# Side-chain swaps in a nanobody against a dinitrogenase iron-molybdenum cofactor biosynthesis domain-containing protein

A helical glutamate, ringed by nanobody side chains in the starting model, was the most distinctive residue of this binding site. It belonged to the target, a dinitrogenase iron-molybdenum cofactor biosynthesis domain-containing protein from Campylobacterota. All structures and binding outcomes here were predicted, not measured.

Target sequence, possibly one domain of the protein: MIIVFPTTKDEGLGAKRGAHFGKANYYTVITVEDSVVKDVAIHKNPGHVTGACSDAVNNIQSLGADVLIVGGIGGEPLKKFLAIGIDVYFDDKNEILEDSLRAFLAGNVAKINPNHTCSHK

Starting nanobody: EVQLVESGGGVVQPGGSLRLSCAASGFSISIVYMYWYRQAAGIERELIASISRSGRTDYVDSVKGRFTISRDNSENTMYLQMNSLRAEDTGLYYCAATYSVFPNPNDESDMDYWGQGTLVTVSS

Numbering runs sequentially along each chain and follows no antibody scheme. The glutamate, target Glu98, was met by binder Tyr33 in CDR1 and by Ser52, Arg53 and Ser54 in CDR2. The binder's CDR3 paired with the target backbone at Ser35 and Val37 and rested against helical Arg102 and Leu105. Each variant was compared with the reference, meaning the best design so far.

## Y33R

Y33R, in CDR1, was predicted to weaken binding. Binder Tyr33 had lain against target Glu98 and hydrogen-bonded to it and to Arg102. With arginine, the complex could not be modelled reliably. A positive charge might suit the glutamate, but it may also have been repelled by the target's arginine.

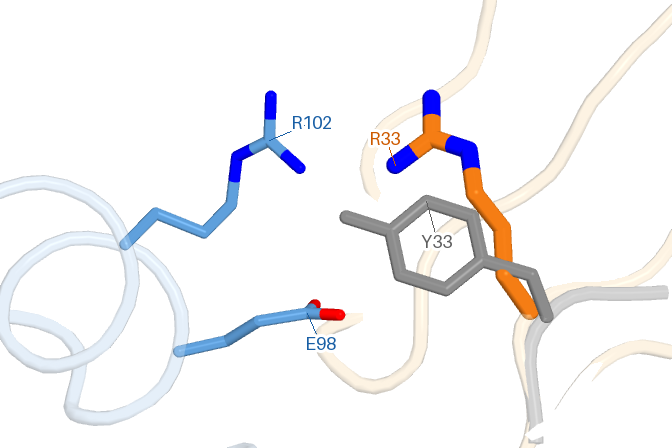
Y33R beside target Glu98 and Arg102, with the old side chain gray, the new one orange and target residues blue. Here and below, any dashes link polar atoms that lie close in one sampled model; the discussion ignores those that don't recur across predictions.

## Y33F

Predicted binding was essentially unchanged by Y33F, so the starting design remained the reference. Phenylalanine kept the ring against target Glu98 but lacked the hydroxyl for hydrogen bonding, suggesting that those bonds had contributed little overall.

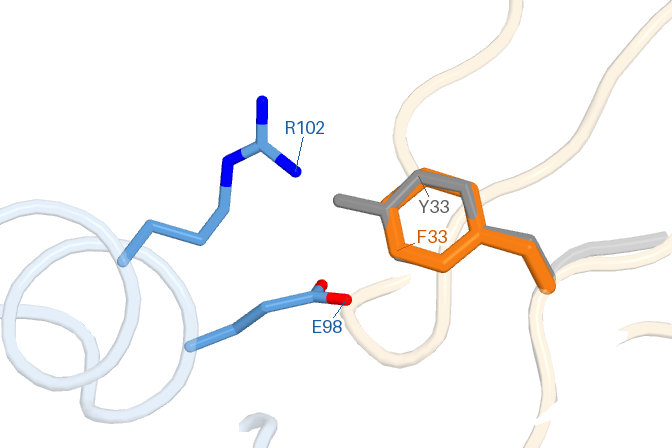
Y33F with target Glu98 and Arg102.

## Y33D

The Y33D swap was predicted to be strongly deleterious. No dependable binding arrangement emerged. Aspartate removed the ring and would have put a negative charge near target Glu98, a plausible source of repulsion.

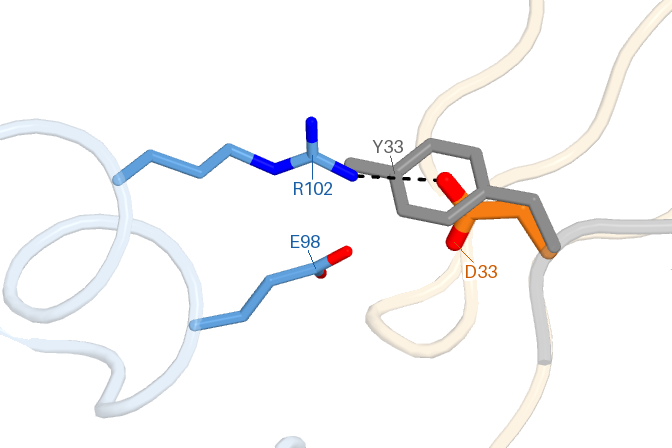
Y33D near target Glu98 and Arg102.

## S100R

In CDR3, S100R improved predicted binding and was carried forward. Serine had only grazed target Ser35, and arginine merely brushed Ser35 and Val36, while binder Val101 lost its packing against Val36. These contacts did not explain the gain.

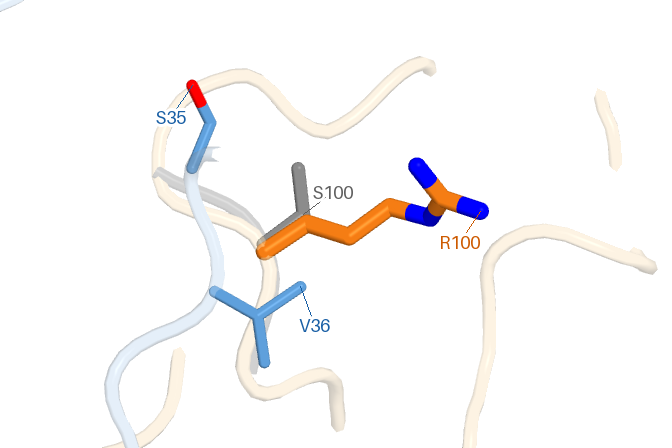
S100R with target Ser35 and Val36.

## F102Y

F102Y, also in CDR3, sharply reduced predicted binding. In the reference, binder Phe102 rested against target Ser35, Arg102 and Leu105, but the tyrosine variant could not be placed with confidence. The site may have lacked room or a hydrogen-bond partner for the added hydroxyl.

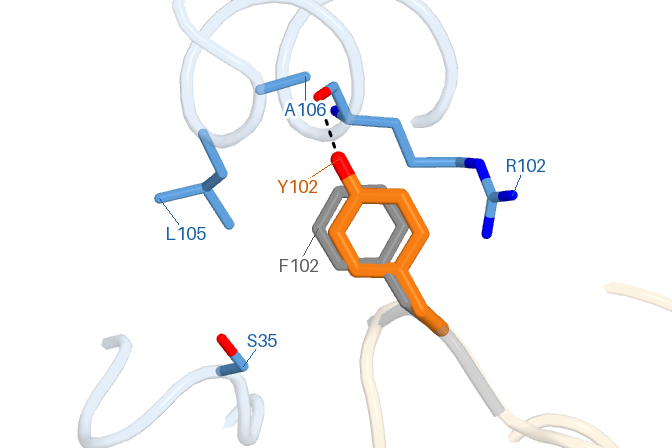
F102Y among target Ser35, Arg102, Leu105 and Ala106.

## Y33I

Y33I was predicted to be beneficial, and it joined S100R in the reference. In the design carrying S100R, binder Tyr33 made only glancing contact with target Glu98 and Arg102, and isoleucine just skimmed Glu98. With phenylalanine tolerated and both charged swaps disfavored, the position appeared to prefer an uncharged side chain. Why isoleucine did best was unclear from the contacts.

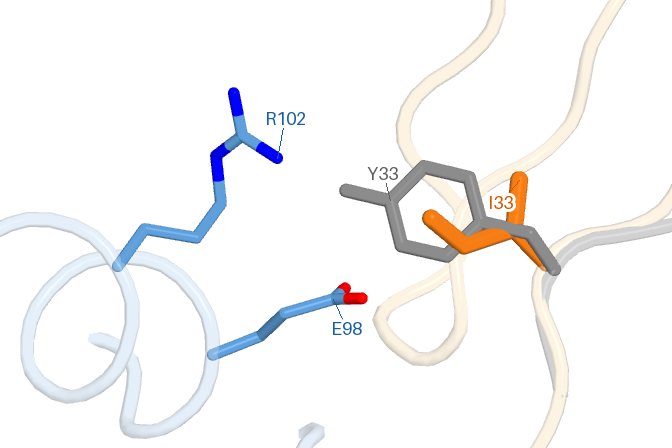
Y33I beside target Glu98 and Arg102.

## F102D

F102D was predicted to weaken binding greatly. Aspartate still touched target Arg102 but gave up Ser35 and Leu105. Binder Val101 gained packing against target Leu101 but lost its backbone hydrogen bond to Arg102, and binder Arg56 came close to that same positively charged residue. An opposite charge beside Arg102 was apparently no substitute for the ring's nonpolar surface.

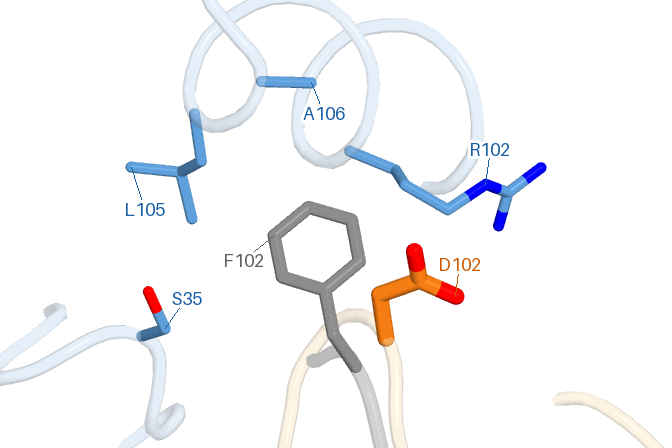
F102D with target Ser35, Arg102, Leu105 and Ala106.

## Y99H

The CDR3 swap Y99H was predicted to be neutral and was not kept. Like tyrosine, histidine formed a backbone-to-backbone hydrogen bond with target Val37. It also touched Val36 and bonded through its side chain to the Val37 backbone, without evident benefit. The shared main-chain pairing may have mattered more than the choice of ring.

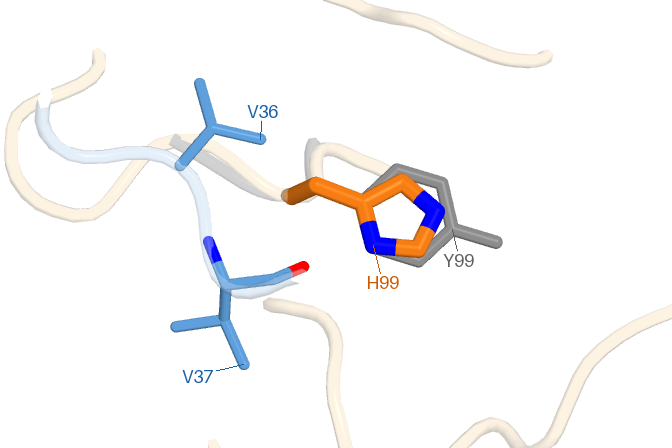
Y99H alongside target Val36 and Val37.

## I31F

Predicted binding was reduced by I31F in CDR1. Both isoleucine and phenylalanine leaned on target Val40, so the contacts offered no clear cause. The larger, flat ring may simply have fitted less well than the branched side chain.

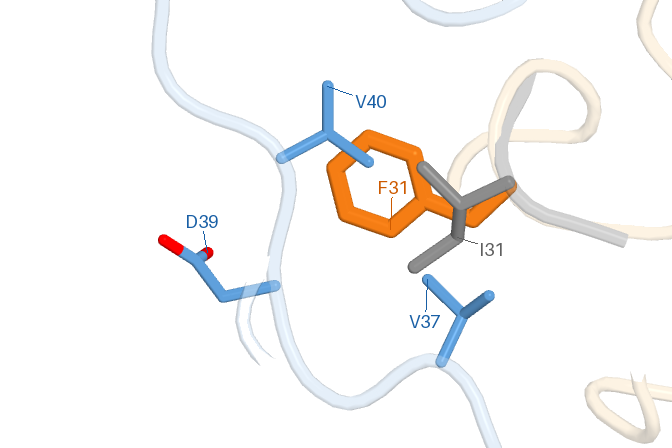
I31F near target Val37, Asp39 and Val40.

## S54F

S54F, in CDR2, was predicted to be highly deleterious. Binder Ser54 had hydrogen-bonded to target Glu98 through both backbone and hydroxyl. Phenylalanine replaced these bonds with packing against Gly14 and Glu98. Binder Ser52 also lost its bond to Glu98, and Phe102 its contact with target Ser35. The bulky ring probably disrupted the polar cradle around the glutamate.

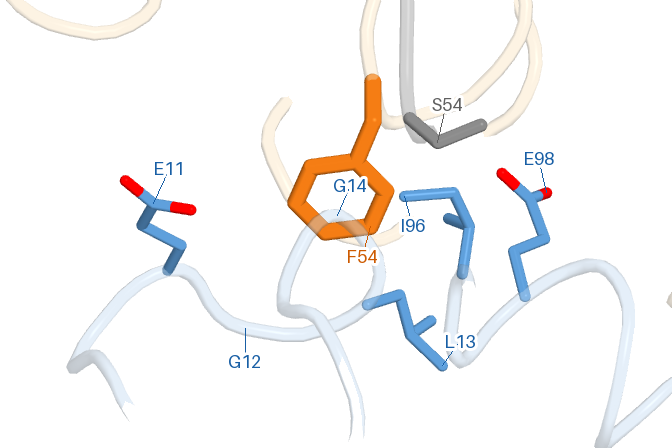
S54F with target residues including Leu13, Gly14, Ile96 and Glu98.

## R53F

The neighboring swap R53F was predicted to strengthen binding, and the reference now carried it along with S100R and Y33I. Arginine had formed a salt bridge with target Glu98 and lain against Leu13 and Glu98. Phenylalanine gave up the salt bridge, kept that packing and the backbone hydrogen bond to Glu98, and also reached target Val37 and Arg102. Binder Ser54 gained packing against Glu98 as well.

The broader fit seemingly outweighed the lost charge pair. Surface salt bridges often contribute little, because both partners must shed water to form them.

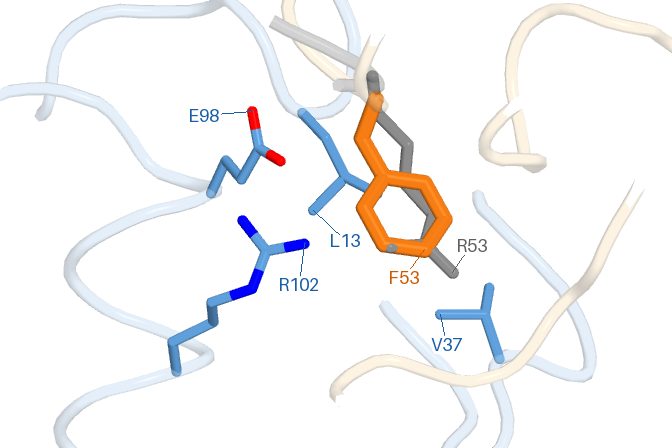
R53F among target Leu13, Val37, Glu98 and Arg102.

## F53D

With F53D, predicted binding was greatly reduced, and the variant had no trustworthy placement on the target. Aspartate would have removed the ring's contact with target Leu13 and Val37 while bringing a like charge toward Glu98. Either effect could have contributed.

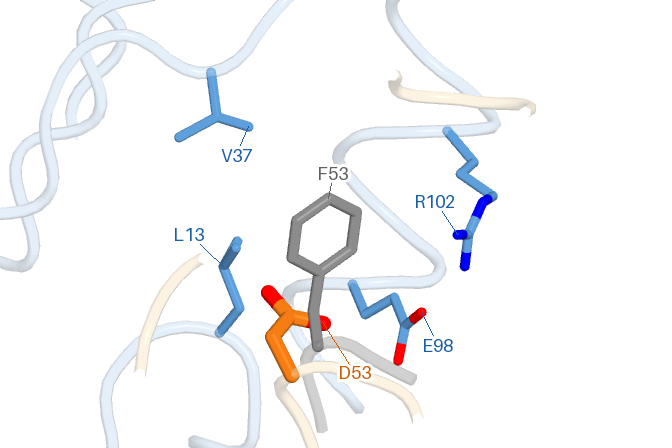
F53D laid onto the earlier design's pose, with target Leu13, Val37, Glu98 and Arg102.

## V101H

V101H, in CDR3, was predicted to weaken binding severely. Valine had nestled against target Ser35, Arg102 and Leu105, with its backbone hydrogen-bonded to the Ser35 backbone and to Arg102. The histidine variant yielded no reliable complex. A larger, more polar side chain probably could not occupy that space while preserving the backbone bonds.

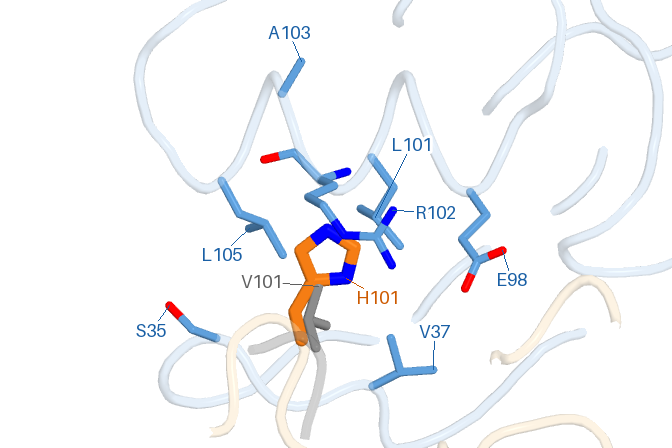
V101H amid target residues including Ser35, Val37, Leu101, Arg102 and Leu105.

## F102K

F102K was predicted to be strongly deleterious. Where phenylalanine had engaged target Ser35, Arg102 and Leu105, lysine held no consistent contact, perhaps partly through repulsion by Arg102. Together with the tyrosine and aspartate results, this suggested a need for a fully nonpolar side chain.

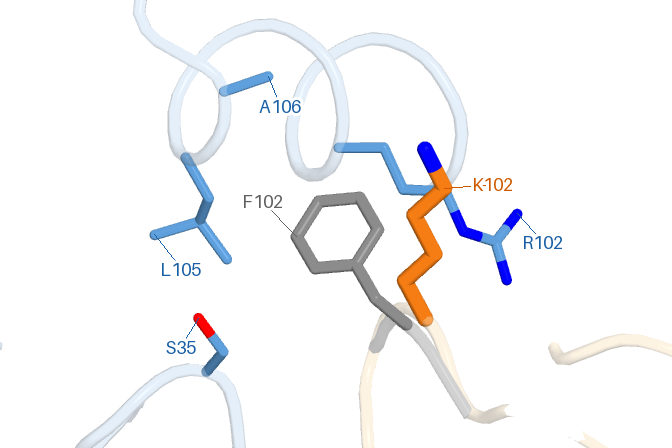
F102K with target Ser35, Arg102, Leu105 and Ala106.

## S52H

The CDR2 swap S52H reduced predicted binding. Histidine hydrogen-bonded to target Glu98 just as serine had, so the contacts alone did not account for the loss. Its extra bulk may have been awkward among the residues surrounding the glutamate.

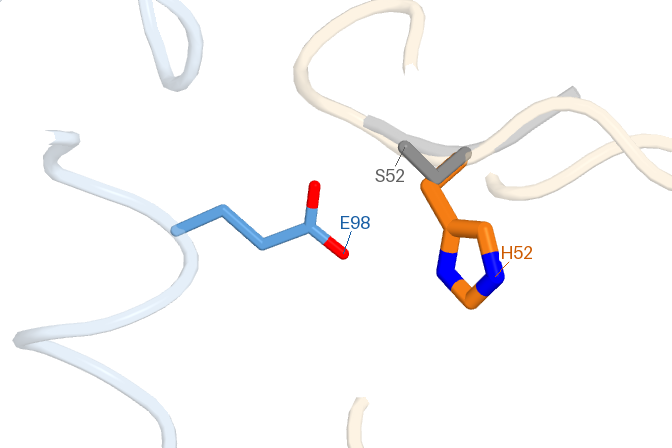
S52H beside target Glu98.

## F53Y

F53Y left predicted binding about the same, and phenylalanine stayed in the reference. Tyrosine retained the packing against target Leu13 and Glu98 and the backbone bond to Glu98. It lost contact with Val37 and Arg102, and binder Ser54 no longer pressed against Glu98. Those extra contacts therefore seemed dispensable, and the advantage over arginine more likely came from having an aromatic ring here.

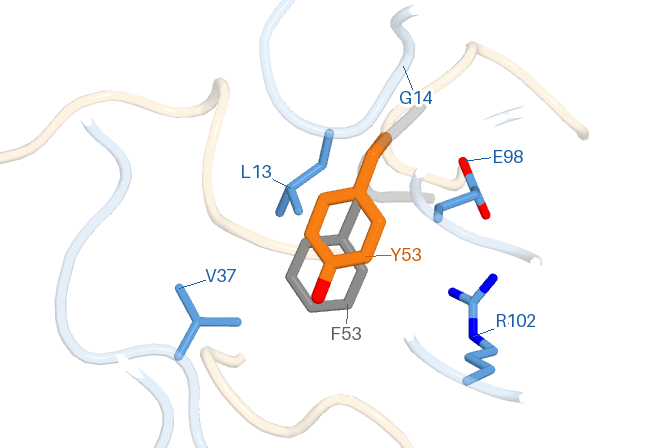
F53Y with target Leu13, Gly14, Val37, Glu98 and Arg102.

## The final design: Y33I, R53F and S100R

The best design combined Y33I, R53F and S100R. Its predicted binding was greatly improved over the start, and its interface was modelled with confidence.

Final nanobody: EVQLVESGGGVVQPGGSLRLSCAASGFSISIVIMYWYRQAAGIERELIASISFSGRTDYVDSVKGRFTISRDNSENTMYLQMNSLRAEDTGLYYCAATYRVFPNPNDESDMDYWGQGTLVTVSS

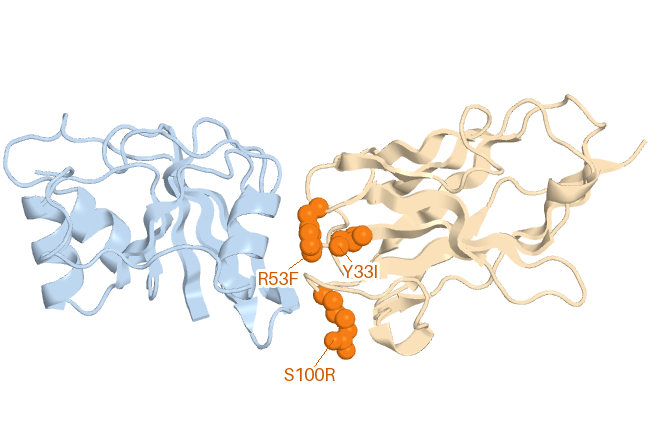
The whole final complex, with the target pale blue, the binder pale orange and side chains that differ from the start as orange spheres.

## What this target wants from a binder

In CDR2, the predictions favored small hydrogen-bonding side chains, Ser52 and Ser54, around target Glu98. Between them, they favored phenylalanine or tyrosine at position 53, lying against target Leu13. Binder Arg56 formed a salt bridge with target Asp99, although no swap tested its value.

In CDR3, they favored compact Val101 and nonpolar Phe102 against target Ser35, Arg102 and Leu105. Binder positions 99 and 101 paired with the target backbone, and either tyrosine or histidine served at 99. Arginine was preferred to serine at 100 for no evident structural reason. In CDR1, isoleucine did best among the residues tried at both 31 and 33.

The predictions argued against charge at binder positions 33 and 102, aspartate at 53, and bulkier rings at 31, 52, 54 and 101. At position 102, even an added hydroxyl was strongly disfavored.